The target is subtilisin inhibitor 1 from the grass family (Poaceae): MSTAKTSWPEVVGWPAAQAVTQVGTDRPDVAIEVLPSGTSVAPGFNRERVRVFFDGTGSVAATPVVG

The starting antibody Fv, numbered sequentially along each chain, is: VH: QVQLVQSGAEVKKPGASVKVSCKASGYTDTLPYDHWVRQAPGQGLEWMGRIYPSLGVTKYAPRLQDRVTMTRDTSTSTVYMELSSLRSEDTAVYYCARLQLLDLFYYWGQGTTVTVSS VL: DVVMTQSPLSLPVTLGQPASISCKSSQSLLDSNGNNLLHWFQQRPGQSPRRLIYKASNRDSGVPDRFSGSGSGTDFTLKISRVEAEDVGVYYCMQTINDLDTFGQGTRLEIK

Modelled complex:
Amino acid sequence: MSTAKTSWPEVVGWPAAQAVTQVGTDRPDVAIEVLPSGTSVAPGFNRERVRVFFDGTGSVAATPVVG
Amino acid sequence: QVQLVQSGAEVKKPGASVKVSCKASGYTDTLPYDHWVRQAPGQGLEWMGRIYPSLGVTKYAPRLQDRVTMTRDTSTSTVYMELSSLRSEDTAVYYCARLQLLDLFYYWGQGTTVTVSS
Amino acid sequence: DVVMTQSPLSLPVTLGQPASISCKSSQSLLDSNGNNLLHWFQQRPGQSPRRLIYKASNRDSGVPDRFSGSGSGTDFTLKISRVEAEDVGVYYCMQTINDLDTFGQGTRLEIK
Repeated sequence: MSTAKTSWPEVVGWPAAQAVTQVGTDRPDVAIEVLPSGTSVAPGFNRERVRVFFDGTGSVAATPVVG
Repeated sequence: QVQLVQSGAEVKKPGASVKVSCKASGYTDTLPYDHWVRQAPGQGLEWMGRIYPSLGVTKYAPRLQDRVTMTRDTSTSTVYMELSSLRSEDTAVYYCARLQLLDLFYYWGQGTTVTVSS
Repeated sequence: DVVMTQSPLSLPVTLGQPASISCKSSQSLLDSNGNNLLHWFQQRPGQSPRRLIYKASNRDSGVPDRFSGSGSGTDFTLKISRVEAEDVGVYYCMQTINDLDTFGQGTRLEIK
């Protein structure tokens, strides 16, 4: 299937909106959800979705991954 | 440049409610993260809660969670804080603050004075 | 609740002299990425607060070089290398380690 990028460890600590831009550039085919860290999310894997969780300073709190 | 303009000063009686608005204007990103902070006369800052307007999700300080409600109107770029069952100790300046997720800057409203007196 | 304790609460300083403000938290503010989620705010008389330092040591844009932050875990310090008249105000530390942010009680800096 796709050999496209599925993980963005390099964006941890970035301003969340800049990480969204990077993910969108690398994977224009995915929908990006931007969420406060600790937000409850629906279970299940989605190969066309990347969730970006941010901490209280607005920085990416965890590695964004496809799923 | 983001500007946050809050609604005007209010005088309320004990037991009433107050709803303060905070309207964002200027060049804004699409992912704001908003806080409400109050300051009683001569006192320090007290965090009241936050709202993520994109989803309408909120978190409130435990001391206030039974009396505070934060909402938004995305069509007007406005967030609201409503405090019910007002007491004299709720007399304070109420600030909205917006964290922009693009540059991580905090932008502050001018403050809204709420006076609770009989 | 995470309790933030500042000292001193009142800090009279001579113009041009250094100032140092301590902030201690009741629990570690170090997150799993090694960031200290402790921030410093300044409130000048009659004005809204503004953030000076985020994540313990990062100066916000437009904040003069004379302000610096340090510390880790539970013990943090804000330093002003040479106090100027415009630095008069109240300084607050604030933590964001969990969903329930809290401020310290404030340190009033005055020129003596």

All the structures and binding changes described here are computed, not measured.

If heavy P32H is introduced into the starting design, binding is predicted to improve. Neither the proline nor the histidine at this CDR-H1 position keeps up a contact with the target, and light Thr96 even loses its packing against target Gly56, so the contacts do not explain the gain. Removing the proline may let the loop settle differently. This variant becomes the reference, the best design so far and the base for further edits.

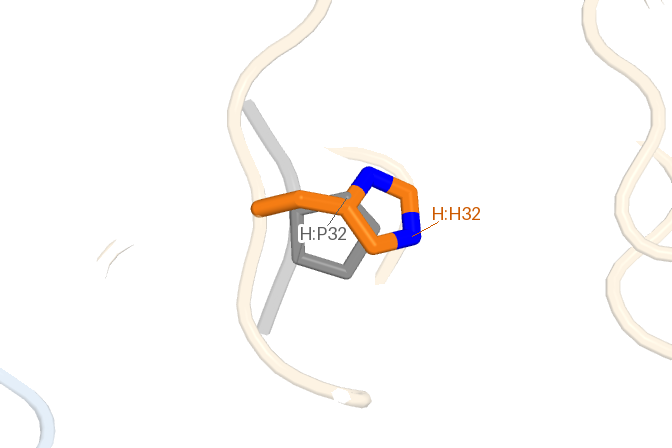
Heavy P32H, with the old side chain in gray and the new in orange; target residues, blue in close-ups, are too distant to appear here. Dashes in these pictures mark polar contacts in a single prediction; the text counts only contacts that most of the models share.

In silico, heavy L31I, L101I, L102A and F105P together should lower affinity sharply. In the reference, heavy Leu31 lies against target Ala17 and Val34, and heavy Leu102 against Ala17. Heavy Leu101 in CDR-H3 nestles against target Ala16, Phe54 and Gly58 while its backbone hydrogen-bonds to that of Ala16 and Ala17. The variant cannot be placed reliably on the target. Beta-branched side chains may fit poorly, or a proline replacing the noncontacting heavy Phe105 may distort the loop. None of these edits is kept.

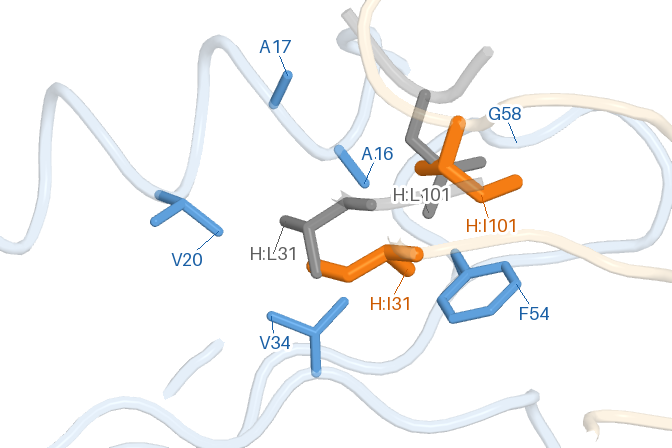
Heavy L101I and L31I, with target Ala16, Ala17, Val20, Val34, Phe54 and Gly58.

When heavy R50Y and L102F enter the reference with light D31A and N33D, predicted binding declines steeply. No dependable pose emerges, so only the old contacts offer clues. Light D31A removes a negative charge near target Asp55, but N33D puts another into the same loop, where light Asn33 hydrogen-bonds to the backbone of target Ala61. The new aromatic rings might also crowd target Pro36 and Ala17. The reference stands.

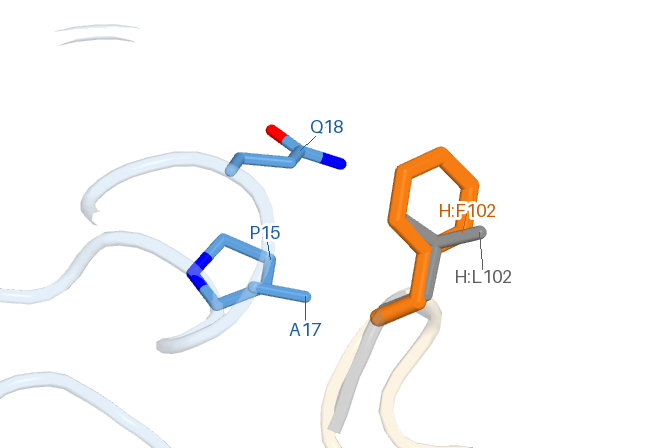
Heavy L102F, with target Pro15, Ala17 and Gln18.

The heavy L55E variant's computed affinity is on par with the reference. The CDR-H2 leucine only grazes target Val34 and Leu35, whereas the glutamate rests against Leu35. This looks like a rim position where a charge can stay solvated, and the edit is not carried forward.

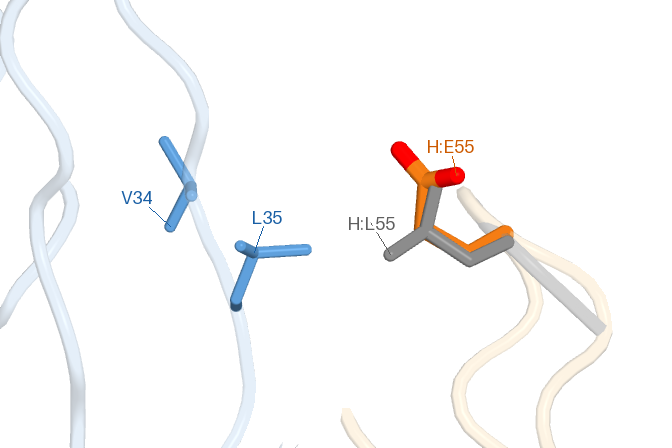
Heavy L55E, with target Val34 and Leu35.

Introduced together, heavy L55E and L102N are a neutral change for modelled binding. Heavy Glu55 again meets target Leu35. Heavy Asn102 gives up the leucine's packing against target Ala17 but retains the backbone hydrogen bond to target Gln18, suggesting that this position does not need a hydrophobic side chain. Neither edit is adopted.

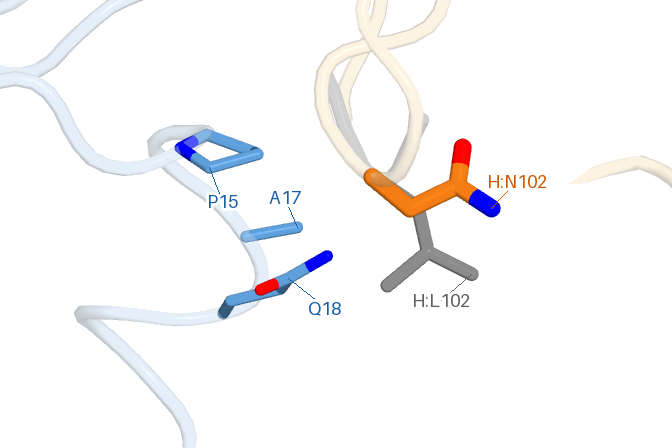
Heavy L102N, with target Pro15, Ala17 and Gln18.

For heavy Y52W, the prediction is a major setback. Heavy Tyr52 in CDR-H2 sits on a hydrophobic patch of target Val34, Pro36 and Phe54 and hydrogen-bonds to the Val34 backbone. With tryptophan there is no convincing bound arrangement. This single edit accounts for the loss, probably because the indole is too bulky for the space, and the reference keeps its tyrosine.

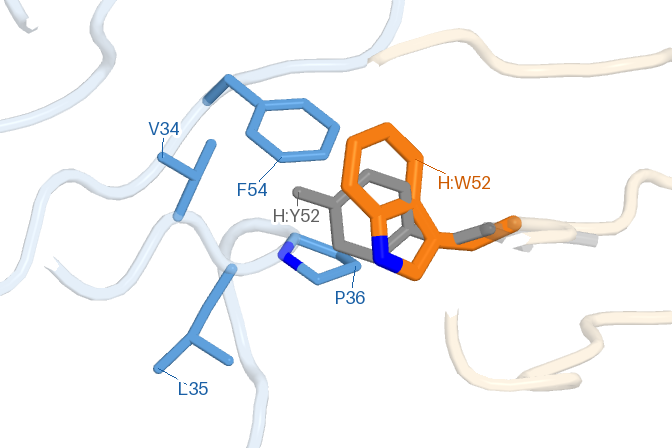
Heavy Y52W, with target Val34, Leu35, Pro36 and Phe54.

If heavy L101V, L102P and L104K are introduced along with light D101P, binding is expected to weaken greatly. The variant's pose is unresolved, but the CDR-H3 edits all look costly. Valine shortens the reach of heavy Leu101 toward target Phe54, proline constrains a backbone that hydrogen-bonds to the target helix, and lysine brings a charge to where heavy Leu104 covers target Pro15 and Gly58. Light Asp101 has no lasting target contact, though proline could reshape its loop. The effects cannot be separated, and the set is dropped.

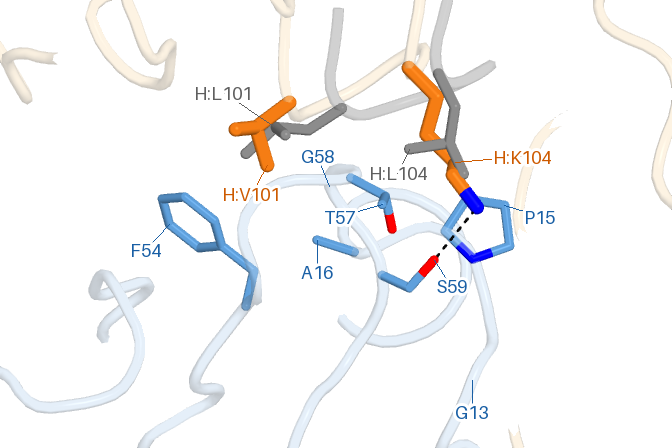
Heavy L101V and L104K, with target residues including Pro15, Ala16, Phe54 and Gly58.

In silico, heavy L102E with light D99E should raise affinity. Heavy Glu102 preserves both the packing against target Ala17 and the backbone hydrogen bond to Gln18, its methylenes presumably standing in for the leucine. In CDR-L3, light Asp99 has no persistent contact, while the longer glutamate just reaches target Ser37 and Gly38. Either edit could supply the gain, and both pass into the new reference.

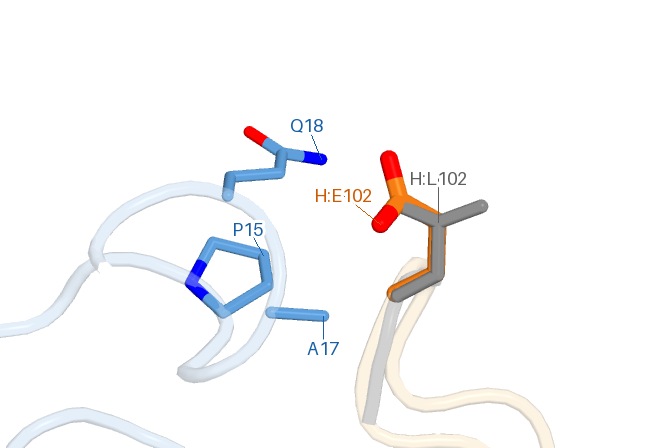
Heavy L102E, with target Pro15, Ala17 and Gln18.

When heavy Y33L is introduced into this reference, predicted binding improves greatly. The CDR-H1 tyrosine contacts target Pro36 and Phe54. Leucine keeps only Phe54, but heavy Arg50 now settles against Pro36. The smaller side chain may let the surfaces close up around this patch, and the variant takes over as the reference.

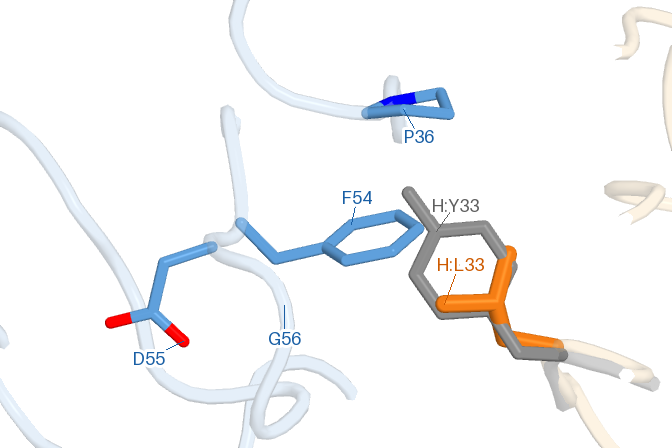
Heavy Y33L, with target Pro36, Phe54, Asp55 and Gly56.

With heavy Y52F, S54E, V57I and Q100D, computed affinity improves over the reference. Heavy Phe52 forfeits the hydrogen bond to target Val34 yet still covers Val34, Pro36 and Phe54, so the ring seems to matter more than the hydroxyl. Heavy Ile57 skims target Leu35, Pro36 and Thr39, where valine brushed only Pro36. Heavy positions 54 and 100 have no stable contact before or after, and light Glu99 gains packing against target Gly38. The credit belongs to the group, which goes forward as the reference.

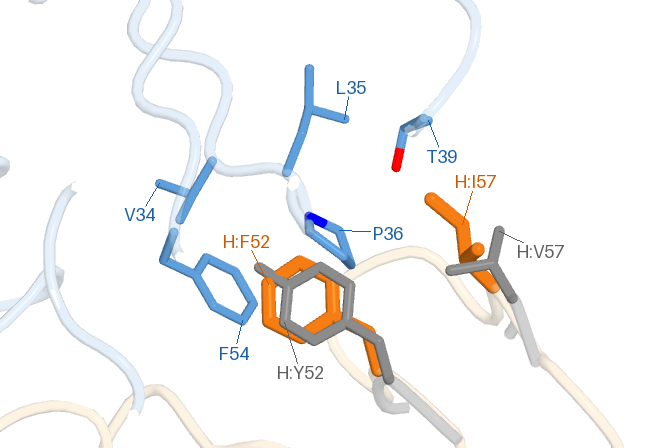
Heavy Y52F and V57I, with target Val34, Leu35, Pro36, Thr39 and Phe54.

Introduced into this binder, heavy R50K is a neutral change for predicted binding. Lysine loses the arginine's contact with target Pro36, and light Glu99 loses its packing against target Gly38. Neither contact therefore seems essential, which also cautions against attributing the heavy Y33L gain to Arg50. The arginine stays.

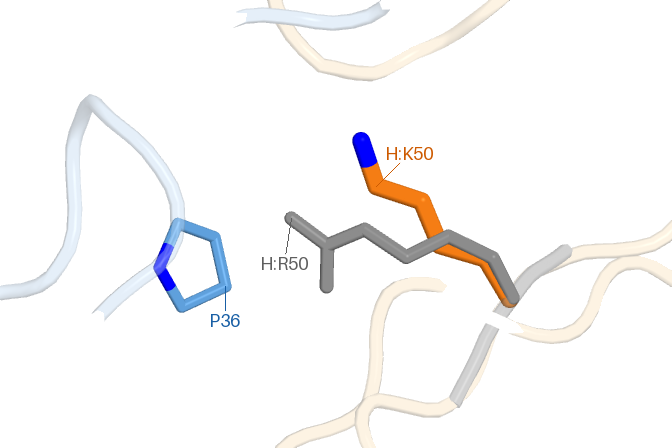
Heavy R50K, with target Pro36.

For heavy F52M and L99S with light N33V and K55I, the prediction is a severe setback. The edits remove the ring on the hydrophobic patch, the leucine against target Thr57 and the asparagine that bonds to target Ala61. They also remove light Lys55 in CDR-L2, which forms a salt bridge with target Asp55, leans on Thr57 and hydrogen-bonds to Ser59. No trustworthy complex results, and any of these losses could contribute. The reference is unchanged.

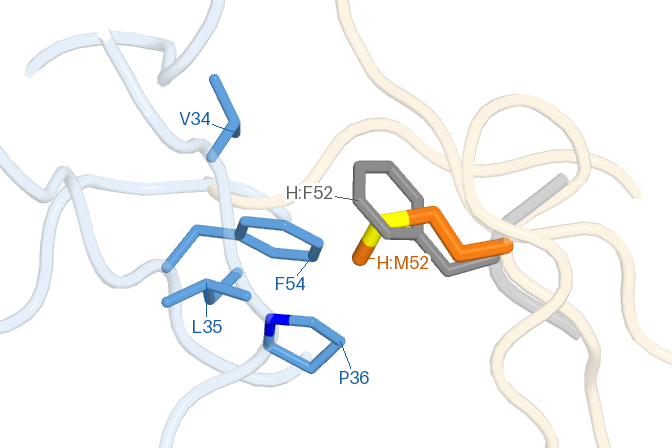
Heavy F52M, overlaid on the reference pose, with target Val34, Leu35, Pro36 and Phe54.

If heavy L55R and Y106R are combined with light K55R and E99K, binding is predicted to weaken substantially. Light Arg55 keeps the hydrogen bond to target Ser59 but loses the Asp55 salt bridge and Thr57 packing, despite retaining the charge. Light Lys99 merely brushes target Ser37 and Gly38, whereas the glutamate both packs against Gly38 and hydrogen-bonds to its backbone. The new heavy-chain arginines make only glancing contacts, like their predecessors, and heavy Arg50 no longer packs against target Pro36. The lost polar interactions and added positive charge are plausible causes, and the variant is set aside.

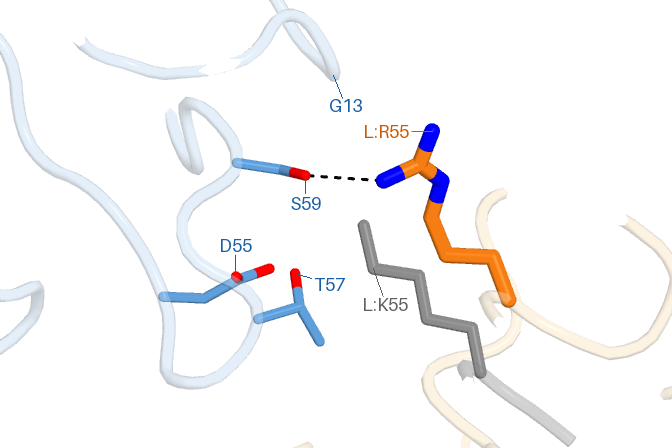
Light K55R, with target Gly13, Asp55, Thr57 and Ser59.

In silico, heavy L31I, F52I and L104Y with light T96S should lower affinity drastically. The variant has no well-defined position on the target. Isoleucine may be a poor substitute for the flat ring of heavy Phe52, and tyrosine may be too large where heavy Leu104 meets target Pro15 and Gly58. The subtler edits, beside target Ala17, Val34 and Gly56, could matter too. None is retained.

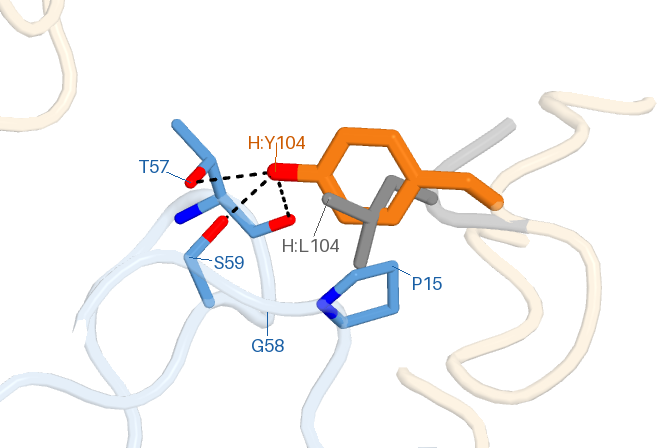
Heavy L104Y, with target Pro15, Thr57, Gly58 and Ser59.

When light N33M is introduced into the reference, modelled binding holds steady. This CDR-L1 position exchanges a hydrogen bond to the backbone of target Ala61 for packing against target Val12, apparently an even trade. The asparagine remains.

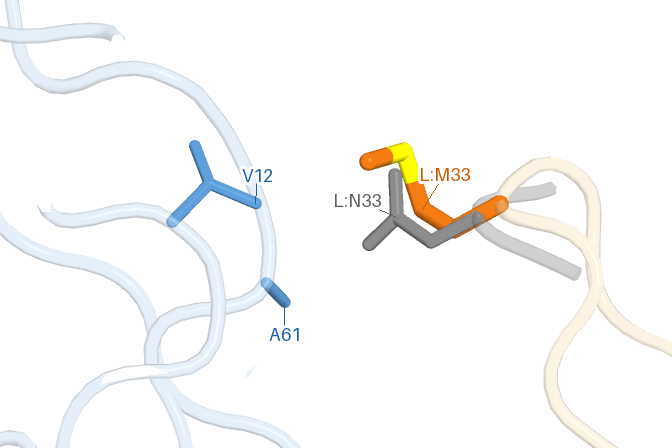
Light N33M, with target Val12 and Ala61.

The best design overall carries heavy P32H, Y33L, Y52F, S54E, V57I, Q100D and L102E, plus light D99E. Its interface is modelled with confidence, and it is predicted to bind far better than the start: VH: QVQLVQSGAEVKKPGASVKVSCKASGYTDTLHLDHWVRQAPGQGLEWMGRIFPELGITKYAPRLQDRVTMTRDTSTSTVYMELSSLRSEDTAVYYCARLDLEDLFYYWGQGTTVTVSS VL: DVVMTQSPLSLPVTLGQPASISCKSSQSLLDSNGNNLLHWFQQRPGQSPRRLIYKASNRDSGVPDRFSGSGSGTDFTLKISRVEAEDVGVYYCMQTINELDTFGQGTRLEIK

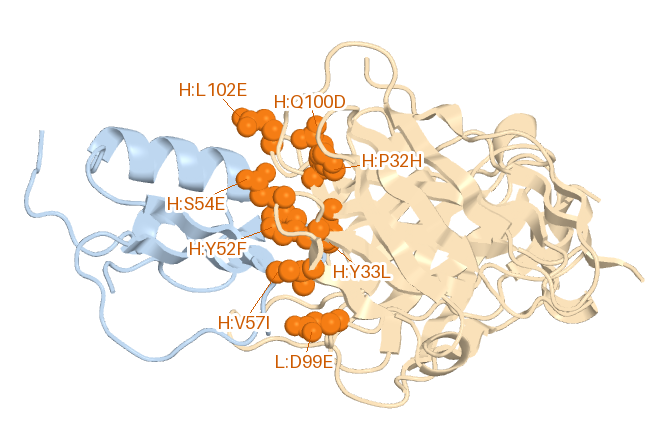
The final complex, with the target in pale blue, the binder in pale orange and side chains that differ from the start as orange spheres.

Against this target, the predictions favor moderately sized hydrophobic side chains over target Val34, Pro36 and Phe54: leucine at heavy 31 and 33, and a single aromatic ring at heavy 52. They also favor a CDR-H3 backbone that hydrogen-bonds to the target helix at Ala16 to Gln18. Every well-performing design keeps leucines at heavy 99, 101 and 104 and a lysine at light 55 facing target Asp55, although none of these is varied alone. Glutamates at heavy 102 and light 99 are favored as a pair, as is histidine over proline at heavy 32, while heavy 50, heavy 55 and light 33 allow some latitude.

The clearest things to avoid are tryptophan at heavy 52 and tyrosine at heavy 33. On the weaker evidence of combined edits, the predictions also disfavor new prolines in CDR-H3, beta-branching at heavy 31 and 101, nonaromatic residues at heavy 52 and extra positive charge around the interface.